# Antibody substitutions at a helical site on a Geodermatophilaceae N-acetyltransferase

A protein surface that mixes charged side chains, hydrophobic groups and exposed backbone poses a chemical problem: a binder must cover the nonpolar parts while replacing the water around the polar ones. Here an antibody Fv faced such a site, formed by helices and neighbouring strands and loops of an N-acetyltransferase from Geodermatophilaceae. All structures and changes in binding were computed, not measured.

Target sequence: MRGVRGRRLPLRGAAGGHALGPGAGARAAGRSDPGPRRLVVTGPRLRVPTAADADRWSELFDDAAVMRFIGSGEVRDRPYYAGLVQRQQELAGATGLCLFSVVVDGEVVGFAGIHPWSHPWGPTGSLEAGWRLGRRFWGRGLATAAARAAVGLARERGVDRLVSMVHAENAASAAVARRLGMTPSALHRSPDGAPVQEFGLLLG

Starting Fv: VH: EVQLLESGGGLVQPGGSLRLSCAASGFTFERAGTSWVRQAPGKGLEWVSAILPDGSKTYYADSVKGRFTISRDNSKNTLYLQMNSLRAEDTAVYYCAKSDIRGTYWGQGTLVTVSS VL: DIQMTQSPSSLSASVGDRVTITCRASQSVEIFLNWYQQKPGKAPKLLIYAAKNLQSGVPSRFSGSGSGTDFTLTISSLQPEDFATYYCQQLYSAKSLTFGQGTKVEIK

Predicted structure:
């Protein structure tokens, strides 16, 4: 179609893991032999991305399926992710919130977090919850768990409202938004003409 | 409740040194950016320095670059400001601040006076 | 560094007046603009965070607006306890967390 790079304007409704929760949650049963039942699965941990995470994010998102509904769908290069990580570090240092690296079993699997919607179109001035996981981590409930953790951090900081901007055809991310308890509201058009569904969440 | 308690201020001669400390509690210190802000007598608020939650990067106002060093010890929930080559214009109350989207928490401040 | 310019630097007003204070950034700070109130001998107190969000416990007569480079703090009906100095601060990036010069609100 257009090869147009909507990267500067894109939303954060990235594809992510769905449905299958992280082993139905990490549970401590009071005994220490989770042997064959694997009833305790380490849930996602969020941390501010490091400079080294730029390489890992670049690797995870070097995948057209992951990027399909983000901007023009273009896969981005390593310098792009180095800049994105640097911006997240600066934002976290100033505000305590950012797009965090999502860590599962010691491994970075994507990002999830809270950042501003600063584009002149859409809900300008809102804080947005966003998530994006590498494709091999989809189908495990990790996006929902990570996004839920990010919403928790926003709630701790007294944020009272969040949005998520999801490409209208991105059913996977819309499902994550609904599992977070978000409800659809306005439908928007990006400058590139893409249909974008706003989801809203009241935190308190 | 969030608490930030500055200490280490005092009277020092020009060219001297002081080290300020800020003891933090009531929040997850290693997840928060922290900063120093100062206010000279009768003057406005001036940002001095900031440090990322993990300590990996530090930032300084031009007025203090090369003379001041911010650091943090996450195991002790403590923020530091090493002030060297002090000048009369560094005279101020120094506040420790937690960096948050709300930016709501300040210490009581500690007075630094640089005078002959 | 992002420079923050407040206007006016001082003003005189009566109880019941509507007061408007502006803050301009030298480059976009998006929504990351806080407003503080400071009374003599006290540390600054947060009023508004992220341009327009009222801090818990702050009276509803305070409001904030703006995004990008131009921001406004409004006190709809000035009260005796509102005579203070007001500061804006940008929190766009940890690289620089600069304040405006302050606006002193005095009793007429």

Numbering is sequential along each chain. Antibody residues are marked VH or VL, and unmarked residues belong to the target. Each design was compared with the baseline, the best design up to that point.

## The rim of the site

The first design combined VH Arg31Asn in CDR-H1 with VL Ile31Leu in CDR-L1. The original residues lay against Leu153 and Gly125, respectively. After these substitutions, the predicted affinity was much lower. VH Asn31 hydrogen-bonded to the Val48 backbone, VL Leu31 moved to Thr124, and VL Ala94 lost its backbone hydrogen bond with Glu90. This suggested a shifted binding position, though neither substitution could be singled out.

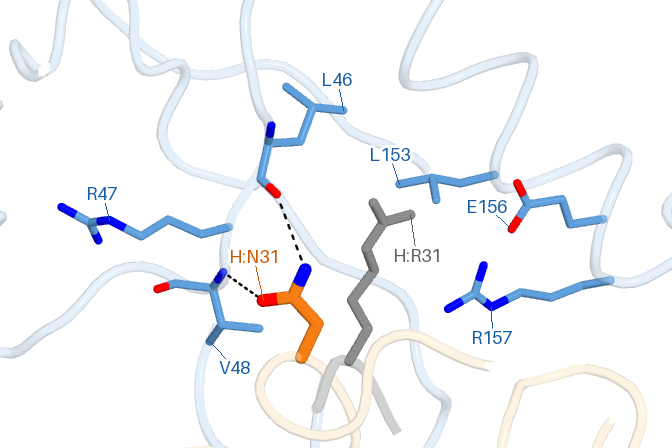
VH Arg31Asn near Val48, Leu153 and Arg157, with the old side chain gray, the new one orange and target residues blue. Here and below, any dashes link polar atoms that lie close in one sampled model; only those that persist from model to model count as bonds in the text.

VL Tyr49His replaced a framework residue that hydrogen-bonded to the Gly158 backbone. In this variant, the modelled hold on the target was essentially unchanged. The shorter histidine made no steady contact, so the bond probably contributed little. The baseline stayed as it was.

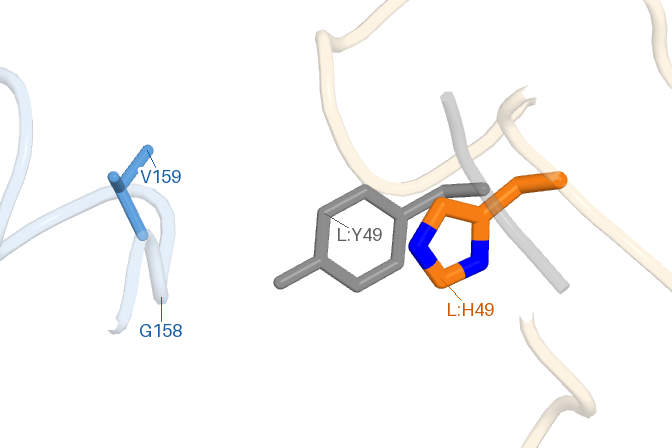
VL Tyr49His near Gly158 and Val159.

## The Glu90 region

VL Ile31Met was paired with VL Ser93Arg in CDR-L3. The isoleucine touched Gly125, and the serine hydrogen-bonded to Glu90. Benchmarked against the baseline, the pair ranked far lower for predicted binding. Methionine still met Gly125, but arginine only grazed Glu90 despite its complementary charge. It may have been too long to replace the serine's close hydrogen bond, although the methionine could also have contributed.

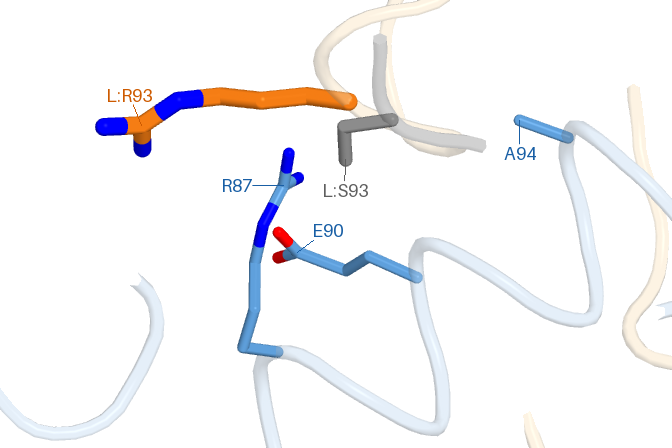
VL Ser93Arg near Arg87, Glu90 and Ala94.

VL Lys95Ser removed a CDR-L3 side chain that lay along Glu90 and formed a salt bridge with it. After the substitution, the computed affinity was lower. Serine scarcely reached the glutamate, probably lacking both the length and the charge needed here.

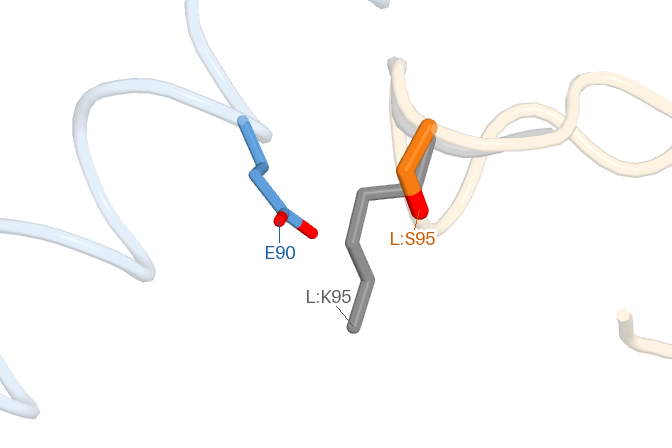
VL Lys95Ser beside Glu90.

## The CDR3 loops along Arg87 to Thr95

VH Ile101Asn altered a CDR-H3 residue that nestled against Thr95, Leu97 and Leu127 and shared a backbone hydrogen bond with Thr95. In this variant, the predicted hold was much weaker. The backbone bond survived, but the packing against all three residues disappeared. A polar amide was evidently a poor match for this largely hydrophobic patch.

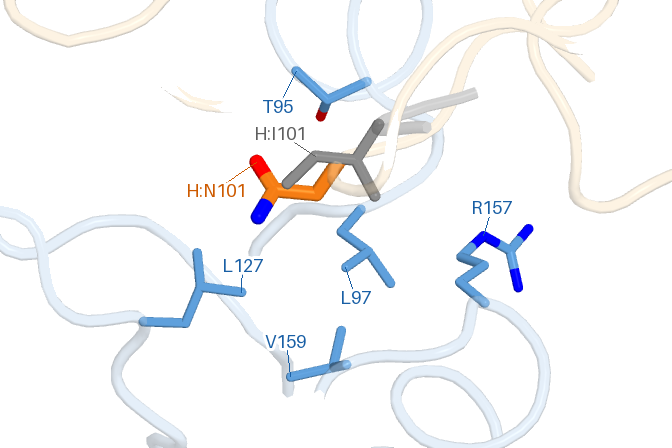
VH Ile101Asn among Thr95, Leu97 and Leu127.

VH Ser99Asn changed a residue in the same loop that hydrogen-bonded to the Gly93 backbone and touched Ala94. Against the baseline, it ranked higher for predicted binding and was carried forward. Asparagine kept both contacts, while VH Asp100 gained a salt bridge with Arg157 and VH Arg31 left Leu153. The longer side chain may have reached the backbone with better geometry, letting the loop settle differently.

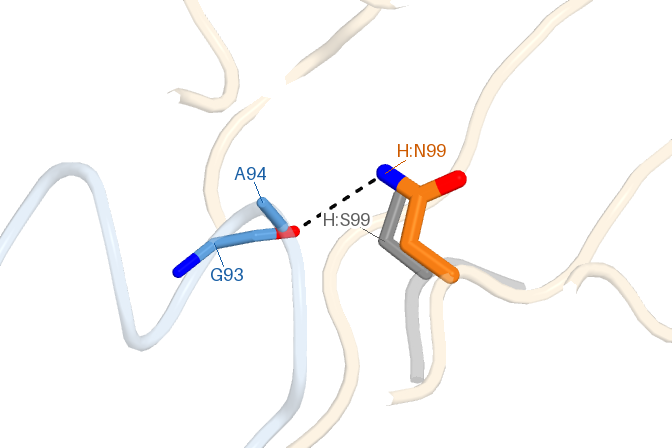
VH Ser99Asn beside Gly93 and Ala94.

VL Tyr92Leu replaced a CDR-L3 residue that rested on Arg87 and hydrogen-bonded to it through its own backbone. After the substitution, the expected affinity was lower. Leucine kept the bond but lost the packing, suggesting that the flat ring suited the arginine better than a branched aliphatic group did.

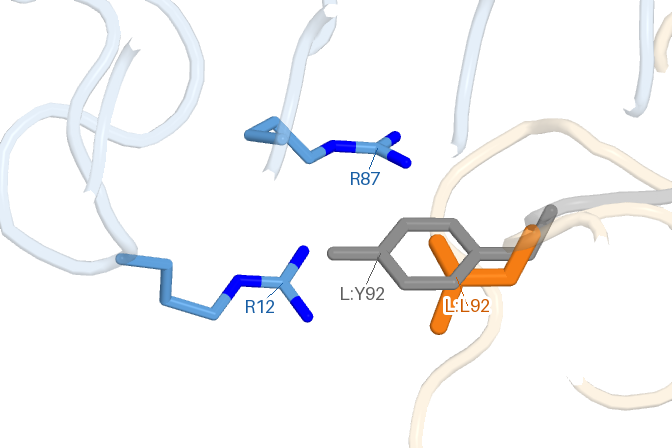
VL Tyr92Leu with Arg87 and Arg12.

The next design combined VL Lys52Leu in CDR-L2 with VL Leu91Phe in CDR-L3. In the baseline, the lysine touched Gly125, and the leucine only brushed Ala94 and Thr95. The variant's modelled hold was stronger, and it became the baseline. VL Leu52 made no steady contact, whereas VL Phe91 packed against Thr95. New contacts also joined VH Arg31 and VH Ile101 to Arg157, and VH Lys57 to Gln89. The larger ring plausibly filled a gap, but its contribution was not isolated.

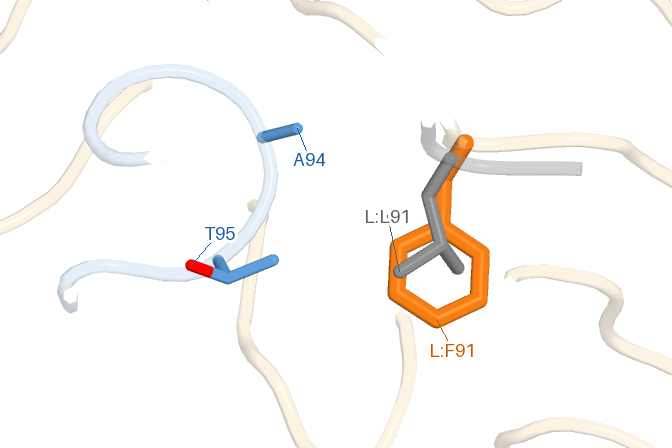
VL Leu91Phe beside Ala94 and Thr95.

## Glu90 and the VL flank

VL Asn53Ser in CDR-L2 was combined with VL Lys95Arg. The asparagine had no steady target contact, and the lysine now lay against Glu90 without a salt bridge. Benchmarked against the baseline, this design ranked lower for predicted binding and was dropped. VL Arg95 formed a salt bridge with Glu90, while VL Ser53 stayed clear of the target. These contacts did not explain the decline.

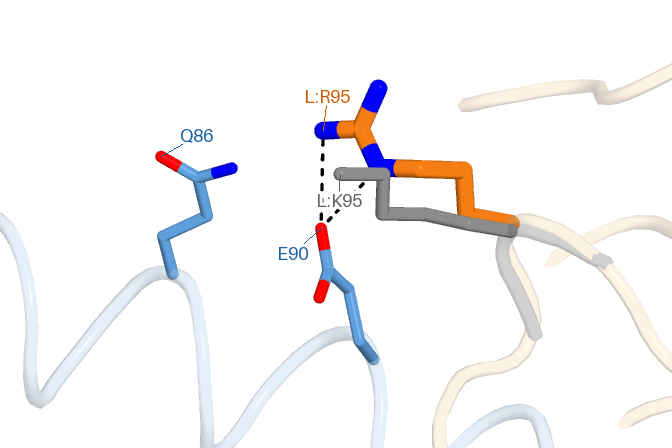
VL Lys95Arg, made alongside VL Asn53Ser, near Gln86 and Glu90.

VL Lys95Arg was then paired with VL Tyr49Asp, at a position where the tyrosine no longer made steady contact. After these substitutions, the predicted affinity was higher, and both entered the baseline. VL Arg95 both packed against Glu90 and formed the salt bridge, while VL Asp49 made no steady contact. Arginine had now appeared in designs with opposite outcomes, so the bridge alone could not account for the gain. Its added packing or an indirect effect of the accompanying substitution may have mattered.

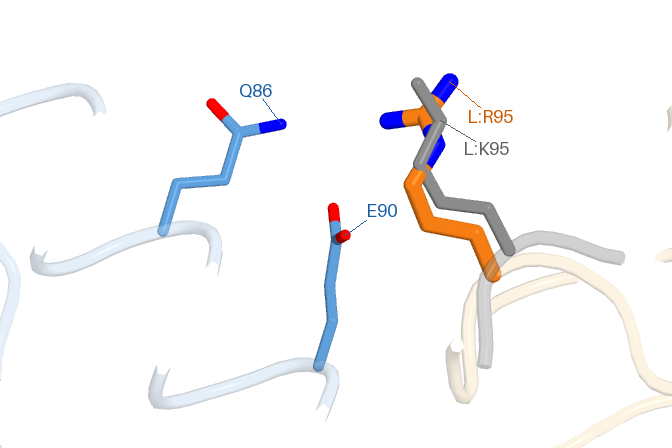
VL Lys95Arg, made alongside VL Tyr49Asp, near Gln86 and Glu90.

## The CDR1 and CDR3 loops

VH Glu30Ser changed a CDR-H1 residue with no steady target contact. In this variant, the computed hold was about the same, and the baseline was retained. Serine also made no lasting contact, consistent with a position outside the interface.

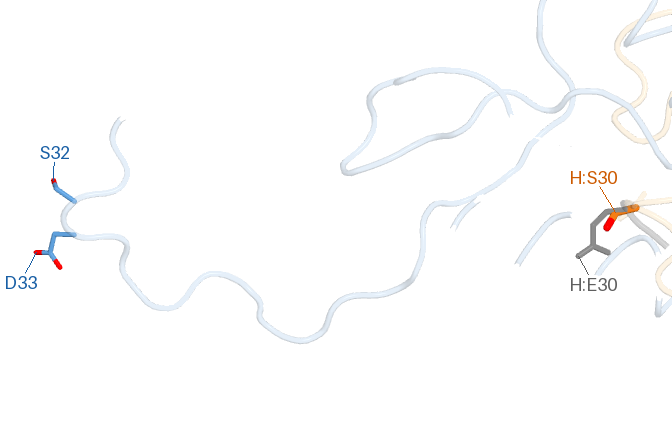
VH Glu30Ser with Ser32 and Asp33.

VL Phe32Glu in CDR-L1 was combined with VL Arg95His. The phenylalanine sat against Leu91, Thr95 and Pro116, and the arginine paired with Glu90. Against the baseline, the design ranked far lower for predicted binding. It could not be placed reliably on the target, so its contacts were unknown. A carboxylate would be costly to bury in that nonpolar patch, and histidine is shorter than arginine and mostly neutral, so either could have been responsible.

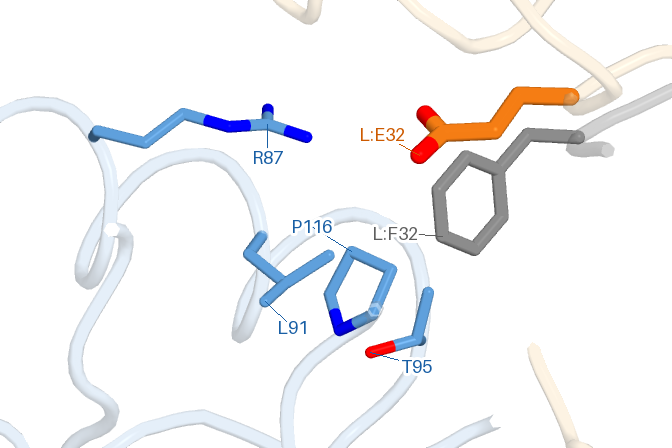
VL Phe32Glu near Leu91, Thr95 and Pro116, with the variant laid onto the earlier design's pose.

VL Phe91Leu and VL Tyr92Arg replaced the rings that rested on Thr95 and Arg87, respectively. After these substitutions, the modelled affinity was lower. VL Leu91 only skimmed Ala94. VL Arg92 kept the backbone bond and packing but brought its positive charge close to Arg87, which gained a salt bridge with VL Glu30. Lost packing on Thr95 and charge repulsion were both plausible causes.

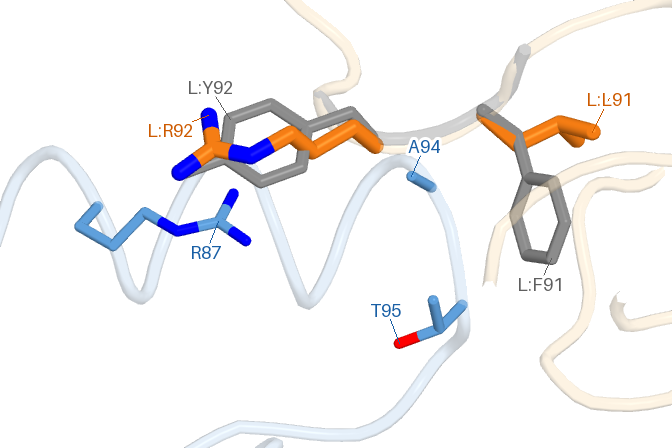
VL Phe91Leu and VL Tyr92Arg near Arg87, Ala94 and Thr95.

VH Arg31Ile was paired with the reversion VH Asn99Ser. The arginine's backbone hydrogen-bonded to Arg157, and the asparagine bonded to the Gly93 backbone and touched Ala94. In this variant, the predicted hold was much weaker. VH Ile31 made only glancing contact with Gly96 and Arg157, and VH Ser99 kept Ala94 but lacked the Gly93 bond it had made in the starting design. Losing both hydrogen bonds probably contributed, and the result agreed with the earlier preference for asparagine.

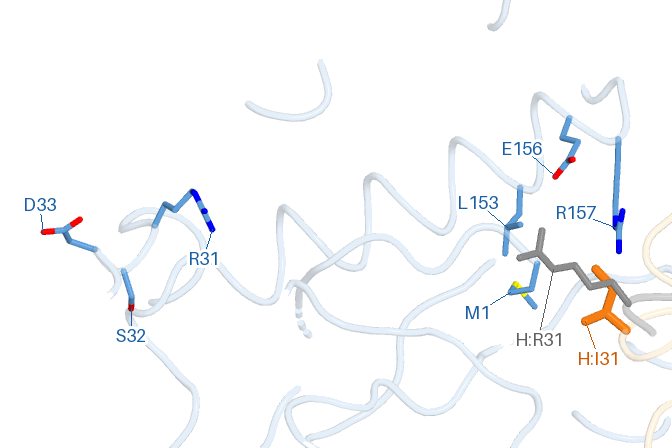
VH Arg31Ile near Leu153, Glu156 and Arg157.

## The resulting interface

The best design carried VH Ser99Asn together with VL Tyr49Asp, Lys52Leu, Leu91Phe and Lys95Arg. It ranked far above the starting Fv for predicted binding, and its interface was modelled with confidence.

Final Fv: VH: EVQLLESGGGLVQPGGSLRLSCAASGFTFERAGTSWVRQAPGKGLEWVSAILPDGSKTYYADSVKGRFTISRDNSKNTLYLQMNSLRAEDTAVYYCAKNDIRGTYWGQGTLVTVSS VL: DIQMTQSPSSLSASVGDRVTITCRASQSVEIFLNWYQQKPGKAPKLLIDAALNLQSGVPSRFSGSGSGTDFTLTISSLQPEDFATYYCQQFYSARSLTFGQGTKVEIK

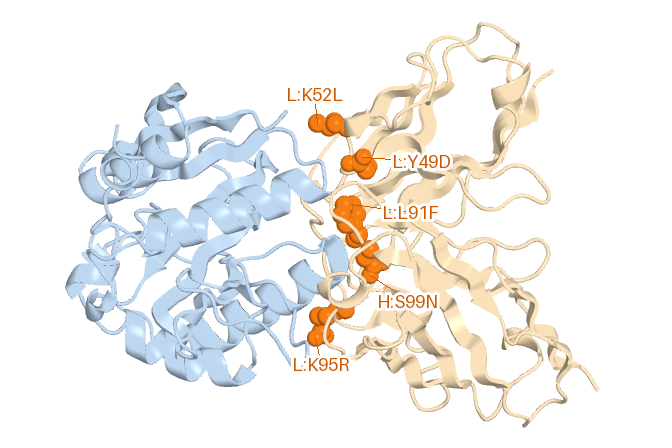
The final complex, with the target pale blue, the Fv pale orange and side chains that differ from the start as orange spheres.

The predictions favored nonpolar packing around Thr95, supplied by isoleucine at VH 101 and phenylalanine at VL 32 and VL 91, although the two rings were tested only in paired substitutions. They also favored an aromatic ring at VL 92 against Arg87 and asparagine at VH 99 to reach the Gly93 backbone. Glu90 was best served by a long, positive side chain at VL 95, with a small hydrogen-bonding serine at VL 93 and the backbone of VL Ala94. VH 30 and VL 49 appeared more tolerant.

The predictions argued against polar or charged groups in the hydrophobic patches, a short side chain at VL 95, and a positive charge beside Arg87. Every design that replaced VH Arg31, VL Ile31 or VL Ser93 also fared much worse, though always with a second substitution, so the modelling tentatively favored keeping all three.